Mutating an antibody Fv against a bacterial DUF3303 protein

The starting design was an antibody Fv that met its target, a bacterial DUF3303 domain-containing protein, mainly through VH.

Starting design: VH: EVQLVESGGGLVQPGGSLRLSCAASGFNLRKHKMNWVRQAPGKGLEWVSYISDDGDTIYYADSVKGRFTISRDNAKNSLYLQMNSLRAEDTAVYYCAREATFISRRGLISILLYWGQGTLVTVSS VL: DIVMTQSPLSLPVTPGEPASISCRSSQSLLDSNGNILLDWYLQKPGQSPQLLIYLVSNRASGVPDRFSGSGSGTDFTLKISRVEAEDVGVYYCMQNLELLTFGQGTRLEIK

Target: MKFMINWTVHEDKRHEVLQTFGSMTPEDDAAQRGPSMTQIGRWHEPVSGTGVAIVEADSMDTVTAFLLNWNHVCDIEVTPVLDDAETRAVVQSLS

Backbone model:
């Protein structure tokens, strides 16, 4: 399943979170994300401390377990999503 | 890619000296905790030395205190281990290893995640 | 000084059977935040050590789900539910509470 993650870093934590992220390598980031979740893409707006990611995992349990490491410094919204091909397949199946 | 490449190993007589180098690529060495770990032939892993990300905190295993010195050169993105007064029991493959910092609900966690290929030091008459 | 003691030191296993490796610390590995600082490494023949499990039970990236870690206090266990030929190597537990210390290693072999 694909999930859209929208976050806003808490105002009082913005500088700390940016400094921590800036020191991480892509390999560090992947290692913390673990083998059960794949990042399709991630985009940052670092001035306001907001961003969006698209991830893939077998269940919401996996996504939740990861995000509970972050929700003390961010407000986070998670939405199940489909890509173009998946959406087309669903619509076509209704015919 | 995070890569660590050790060099400077070789054959040396007891009482001699060697300097090991670890060239880092894919990350800025200055921002990470670094370790040396060694493995005598046919033996287990033994931690040797640690240097903190800011360089202010340095630790050594008791077996090497006073003989070995860890340092780094941020301009060359390289870690070093100066080994003096070498003994036969210092014969080992020496690994350079980098920690990674994970964020968790229980604070920041350091994990020894990346290892180089190792360089062999042989101390023999 | 925290001493890490592994058992067994040699572990011959028939392919497809389970394996279990014990690690005992000389003192608690609990930090002030409640983390238990116990990690497991695998060194395959001719290779550098690789992280297998961190913080007792978390699998590192790329580690199959047949590997699991557990433990509390001073007693920790690594289990392989079904051993495969690629699992051959030396397994080390490591504490990261006070400096770093490794167990003696457990050599897993296919018999």

All structures and binding outcomes here were computed by a model, and none was measured. Numbering is sequential along each chain, not by an antibody scheme. Binder residues carry VH or VL, and unprefixed residues belong to the target.

In CDR-H3, VH Arg98 formed a salt bridge with Asp28, while VH Tyr114 lay against Glu27 and Asp28 and hydrogen-bonded to both. VH Phe102 covered Ala31 and Gln32, and VH Ile103 rested on Thr20 and Trp70. The backbones of VH Ile103, VH Arg105 and framework VH Val2 hydrogen-bonded to Gln32, Asn69 and Glu27, respectively, and CDR-H1 met Ser23. Each round mutated the best design so far, called the reference.

1. VH p.Leu108Lys with VL p.Ser61Gly increased predicted affinity. The CDR-H3 leucine had lacked a steady partner, whereas the lysine hydrogen-bonded to Thr20. The CDR-L2 glycine only brushed the target, but nearby VL Arg59 gained a hydrogen bond to Ser36. Either mutation may have helped, and both entered the reference.

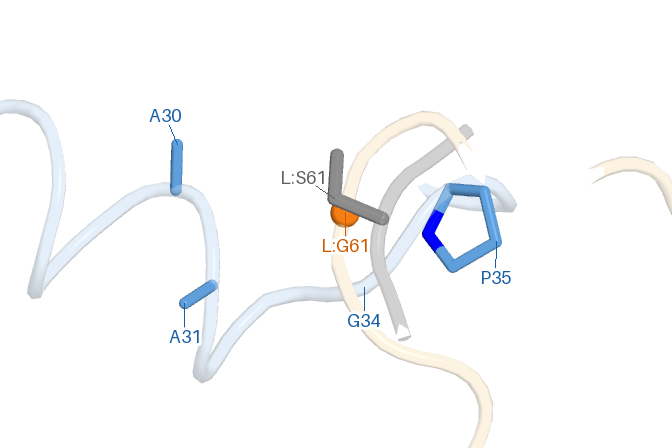
VL p.Ser61Gly beside Ala30, Ala31, Gly34 and Pro35, with the old side chain gray, the new one orange and target residues blue. Here and below, any dashes link polar atoms that lie close in one sampled model; only those that persist from model to model count as bonds in the text.

2. Combining VH p.Phe102Ser, VH p.Tyr114Lys and VL p.Ala60Glu decreased predicted affinity sharply. Two aromatic rings that had covered Glu27, Asp28, Ala31 and Gln32 were removed, and a charge was added in CDR-L2. The variant could not be placed reliably, and the reference stood.

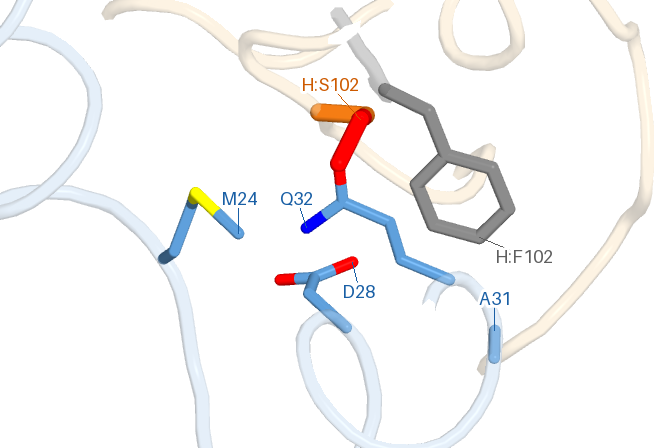
VH p.Phe102Ser near Met24, Asp28, Ala31 and Gln32.

3. On its own, VH p.Phe102Ser decreased predicted affinity. Serine hydrogen-bonded to Gln32 but gave up Ala31, and the binder shifted, losing backbone bonds to Glu27 and Asn69. A small polar group apparently could not replace the ring's broad surface, so phenylalanine stayed.

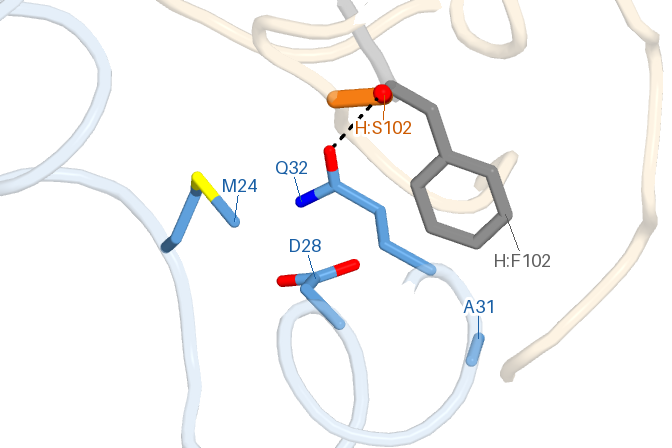
VH p.Phe102Ser with Ala31, Gln32 and neighbouring target residues.

4. Predicted affinity increased with VH p.Ile103Met. Methionine kept the Trp70 contact and the backbone bond to Gln32, while packing against Thr20 passed to VH Lys108. VL Gly61 also gained a backbone-to-backbone bond with Ala31. A flexible, unbranched hydrophobic chain may have let the loop settle better, and this variant became the reference.

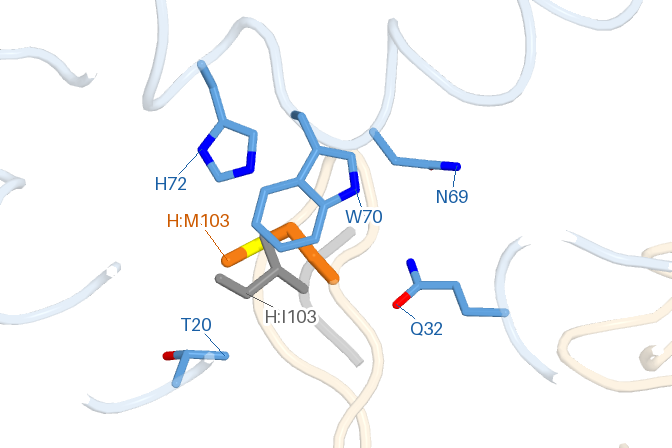
VH p.Ile103Met among Thr20, Gln32, Asn69, Trp70 and His72.

5. VH p.Gly107Phe plus VH p.Tyr114Phe brought a large decrease in predicted affinity. Without its hydroxyl, VH Phe114 still lay on Glu27 but no longer hydrogen-bonded to Asp28. VH Phe107 found no steady partner, and the binder moved. Lost bonds or lost glycine flexibility could explain this, and neither mutation was kept.

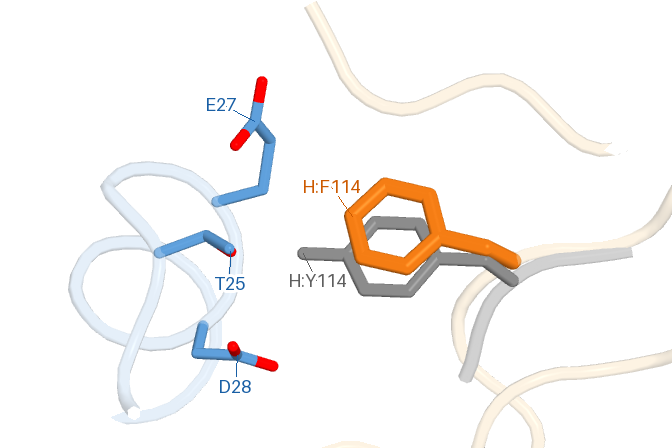
VH p.Tyr114Phe beside Thr25, Glu27 and Asp28.

6. VH p.Thr101Ile and VL p.Leu100Ile left predicted affinity essentially unchanged. The VH position only grazed the target around Met24 with either side chain, and the VL position, in CDR-L3, made no lasting contact. The reference was retained.

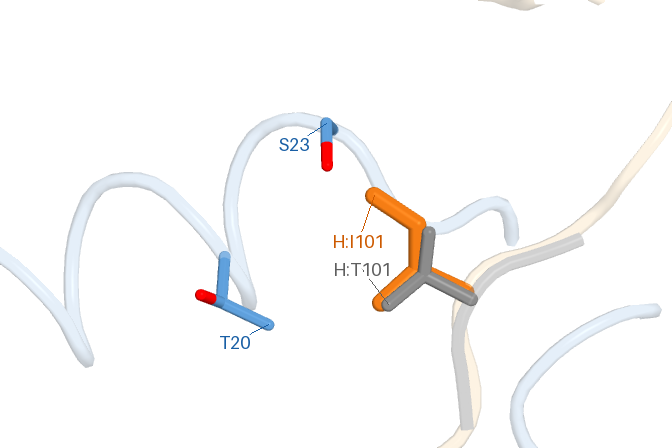
VH p.Thr101Ile near Thr20 and Ser23.

7. Together, VH p.Ser104Arg, VL p.Tyr54Pro and VL p.Arg59Asn increased predicted affinity. The serine's backbone bond to His72 gave way to arginine packing against Asn69, and VH Met103 gained contact with His72. The VL framework position lost a faint touch on Gln32, and the CDR-L2 position lost Pro35 and Ser36. Better CDR-H3 packing may have outweighed these losses. All three mutations were carried forward.

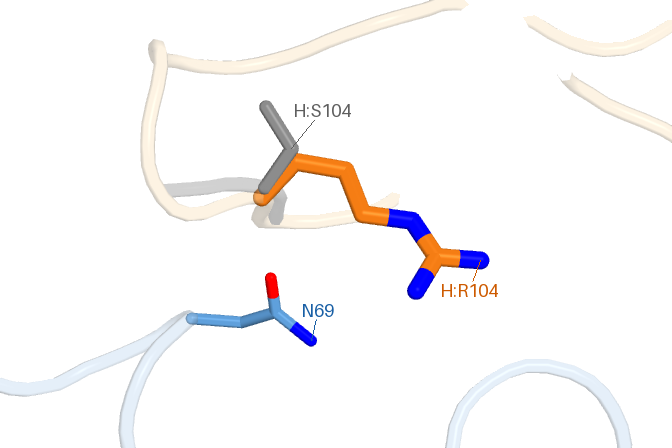
VH p.Ser104Arg beside Asn69.

8. With VH p.Phe102Gly, VH p.Gly107Pro and VH p.Tyr114Phe, predicted affinity decreased steeply. Ring packing on Ala31 and Gln32 disappeared, as did the tyrosine's bonds to Asp28, and the binder shifted. Moving glycine and adding proline may also have reshaped the loop. The set was discarded.

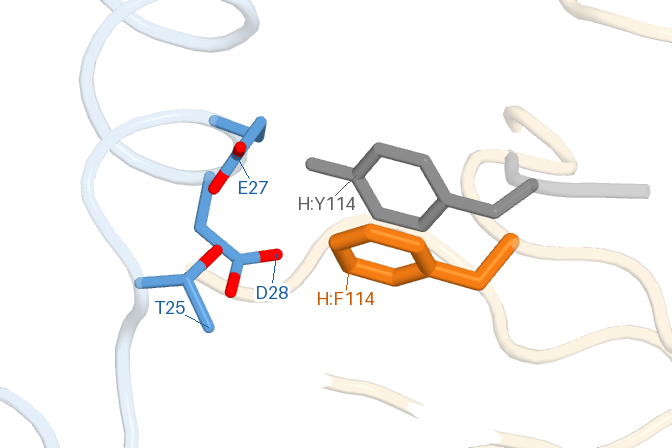
VH p.Tyr114Phe with Thr25, Glu27 and Asp28.

9. VH p.Arg104Gln with VH p.Gly107Thr greatly decreased predicted affinity. Glutamine scarcely reached Asn69, threonine lost the glycine's light touch on His72, and VH Lys108 stopped packing against Glu16. Shorter reach or a stiffer backbone may have been responsible. The reference held.

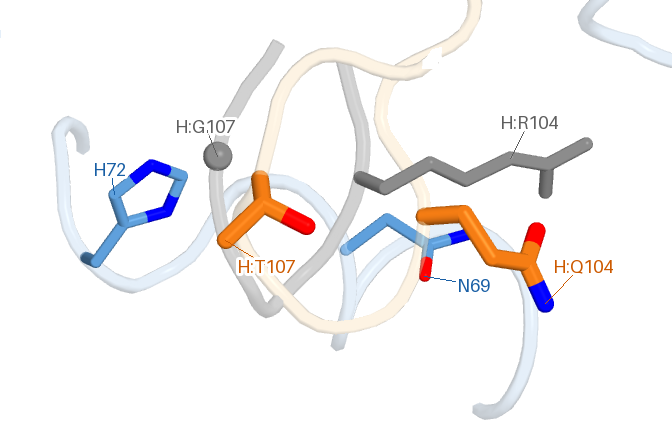
VH p.Arg104Gln and VH p.Gly107Thr near Asn69 and His72.

10. Pairing VH p.Thr101His with VH p.Phe102Tyr produced a large decrease in predicted affinity. Both added bulk near Gln32, where the phenylalanine had packed. Crowding was plausible, but no dependable pose emerged to show it, and the pair was dropped.

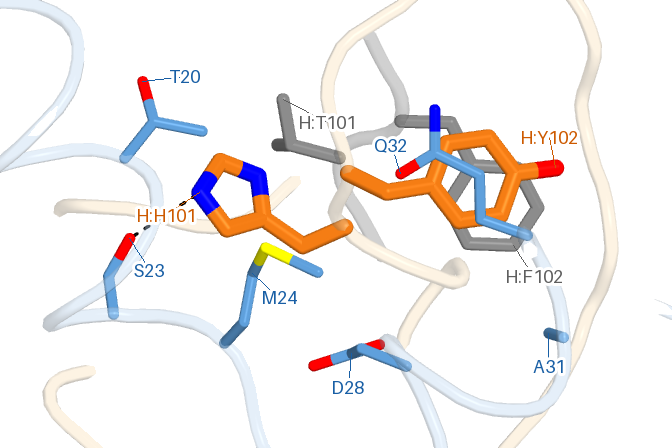
VH p.Phe102Tyr and VH p.Thr101His near Met24, Asp28, Ala31 and Gln32.

11. Predicted affinity decreased sharply with VH p.Arg105Val alone. The backbone bond to Asn69 was lost, and the binder shifted, breaking the bonds from the VH N-terminus to Glu27. Valine's branching may have disfavoured the loop's conformation, since a side chain can influence even a backbone contact. Arginine stayed.

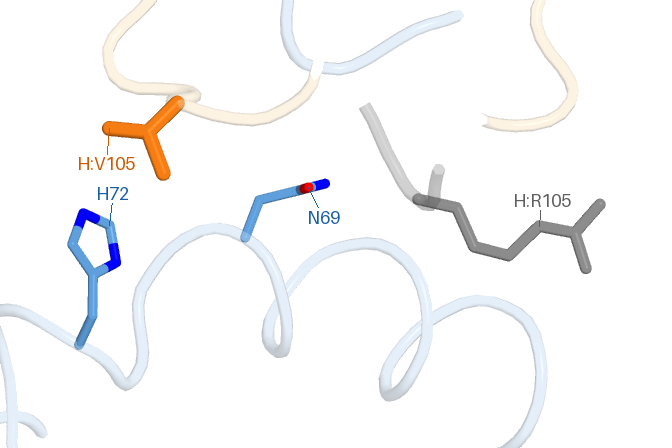
VH p.Arg105Val near Asn69 and His72, with the old binder laid onto the new pose.

12. VH p.Ala100Gln, VH p.Leu113Arg and VL p.Gly61Gln decreased predicted affinity greatly. All three original residues had only skimmed the target. VH Gln100 now hydrogen-bonded to the Asp28 backbone and VH Arg113 lay against Ala31, so the contacts did not explain the loss. None was adopted.

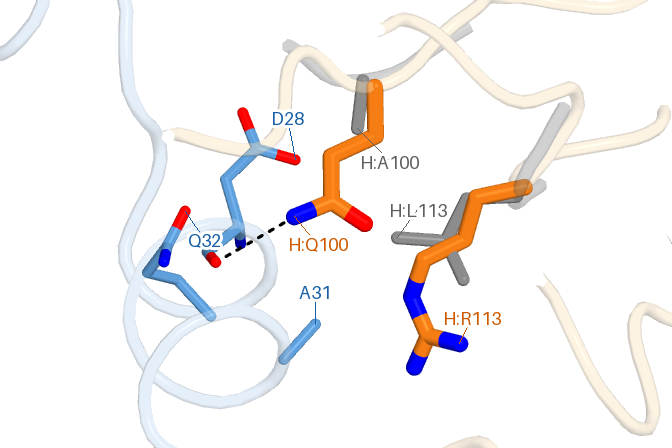
VH p.Ala100Gln and VH p.Leu113Arg beside Asp28, Ala31 and Gln32.

13. The single mutation VH p.Arg98Phe caused a steep decrease in predicted affinity. An uncharged ring could not form the salt bridge to Asp28, and the binder had no reliable placement. The charge pair therefore appeared to be an anchor, and the reference kept it.

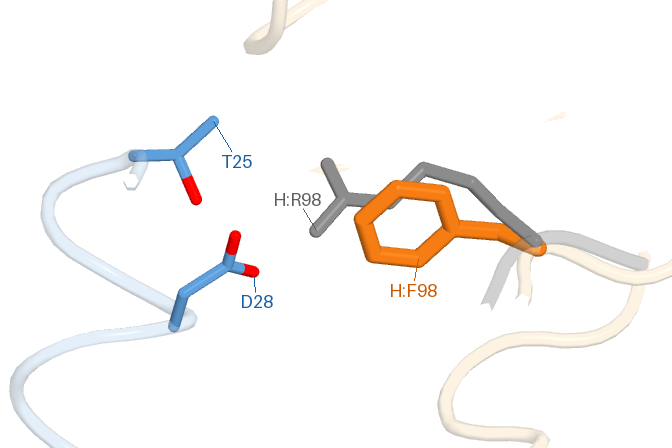
VH p.Arg98Phe near Thr25 and Asp28, with the variant laid onto the earlier pose.

14. After VH p.Arg98Ile and VH p.Tyr114Gln, predicted affinity decreased greatly. Both original side chains had bonded to Asp28, so replacing them probably released that aspartate, although the pose was too uncertain to inspect. The reference remained.

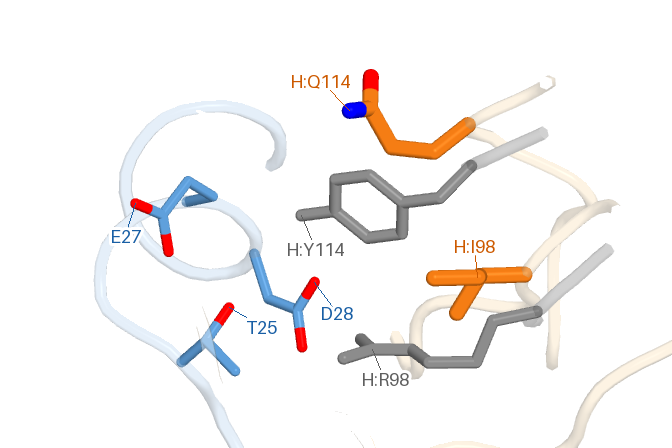
VH p.Tyr114Gln and VH p.Arg98Ile near Thr25, Glu27 and Asp28.

15. VH p.Arg104Ser, VH p.Ile111Val and VL p.Ile36Thr decreased predicted affinity. The restored serine only brushed Asn69 and His72, while the other two positions, in CDR-H3 and CDR-L1, had no steady contact before or after. This suggested, without isolating it, that the arginine's packing mattered. The variant was set aside.

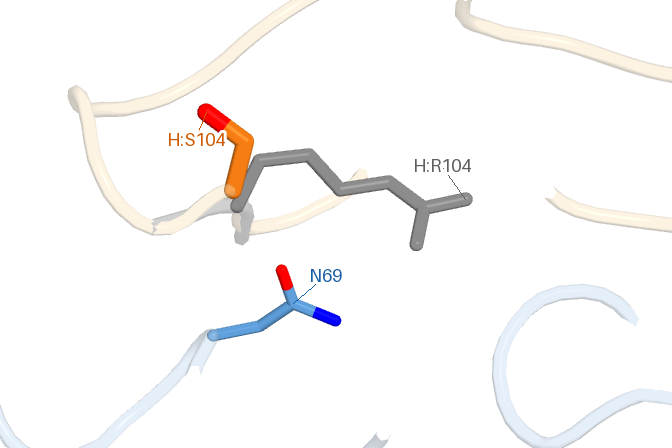
VH p.Arg104Ser beside Asn69.

16. Predicted affinity was about the same with VH p.Gly26Ala. This CDR-H1 position touched Thr25 only lightly either way, so the added methyl group seemed to offer little. The reference did not change.

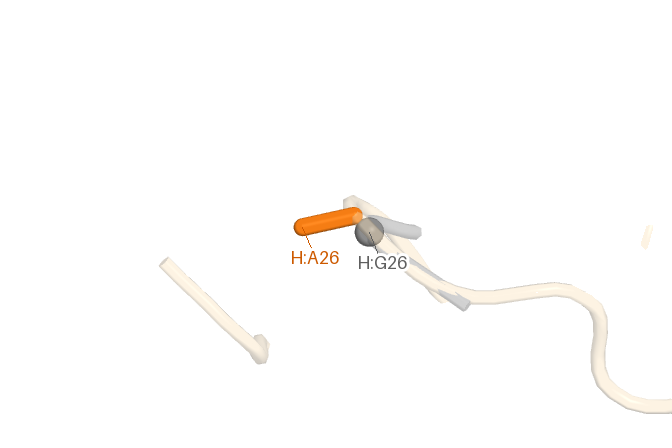
VH p.Gly26Ala, with no target residue close enough to draw.

17. VH p.Arg105Tyr with VH p.Tyr114Asn decreased predicted affinity sharply. VH Tyr105 preserved the backbone bond to Asn69 and added packing on Leu68. VH Asn114 hydrogen-bonded to Glu27 instead of Asp28, and the VH N-terminus lost its hold on Glu27. The shorter side chain seemed the likelier cause, though neither mutation was tested alone or kept.

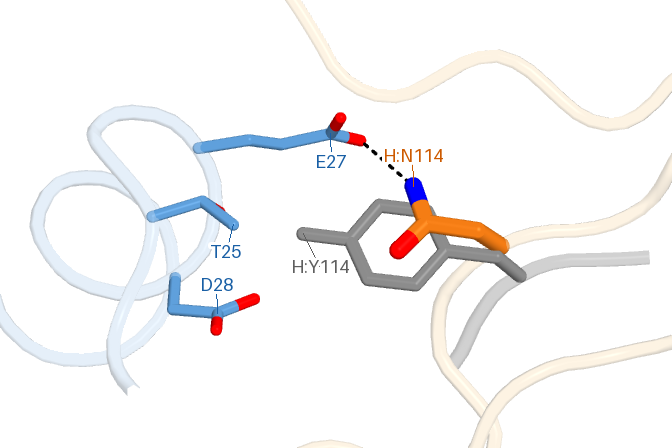
VH p.Tyr114Asn beside Thr25, Glu27 and Asp28.

18. VH p.Arg98His, VH p.Arg104Ser and VH p.Arg105Asn gave a large decrease in predicted affinity. The arginines' contacts with Asp28 and Asn69 faded to light touches, and VH Lys108 lost its salt bridge to Glu16 and its bond to Thr20. Several losses probably added up, and the reference stood.

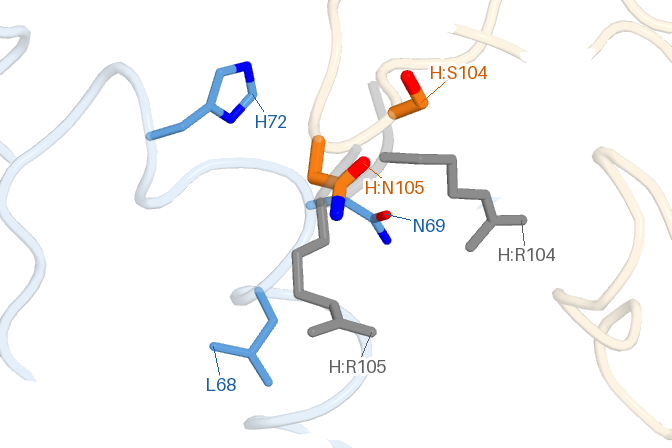
VH p.Arg105Asn and VH p.Arg104Ser near Leu68, Asn69 and His72.

The best design came from round 7. It carried VH p.Ile103Met, VH p.Ser104Arg, VH p.Leu108Lys, VL p.Tyr54Pro, VL p.Arg59Asn and VL p.Ser61Gly. Its predicted affinity was far above that of the start, and its interface was modelled with moderate confidence.

Final design: VH: EVQLVESGGGLVQPGGSLRLSCAASGFNLRKHKMNWVRQAPGKGLEWVSYISDDGDTIYYADSVKGRFTISRDNAKNSLYLQMNSLRAEDTAVYYCAREATFMRRRGKISILLYWGQGTLVTVSS VL: DIVMTQSPLSLPVTPGEPASISCRSSQSLLDSNGNILLDWYLQKPGQSPQLLIPLVSNNAGGVPDRFSGSGSGTDFTLKISRVEAEDVGVYYCMQNLELLTFGQGTRLEIK

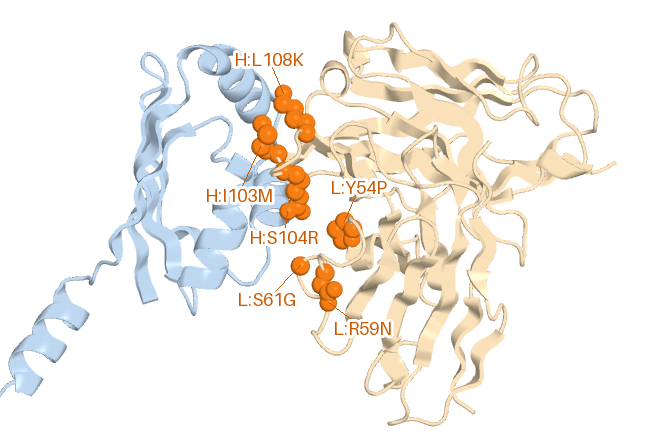
The final complex, with the target pale blue, the binder pale orange and the side chains that differ from the start as orange spheres.

The predictions favoured a binder that held Asp28 with both a positive charge, VH Arg98, and a hydroxyl-bearing ring, VH Tyr114, although the tyrosine was never mutated alone. They favoured an aromatic face at VH 102 over Ala31 and Gln32, flexible hydrophobic methionine at VH 103 against Trp70 and His72, and arginine over valine at VH 105, whose backbone met Asn69. Long basic side chains also appeared useful at VH 104, against Asn69, and VH 108, reaching Glu16 and Thr20, though both arrived with other mutations.

The changes to avoid, by these predictions, were removing either partner of Asp28, shrinking VH Phe102 and, on the weaker evidence of combined mutations, replacing VH Gly107 or adding bulk around Ala31 and Gln32.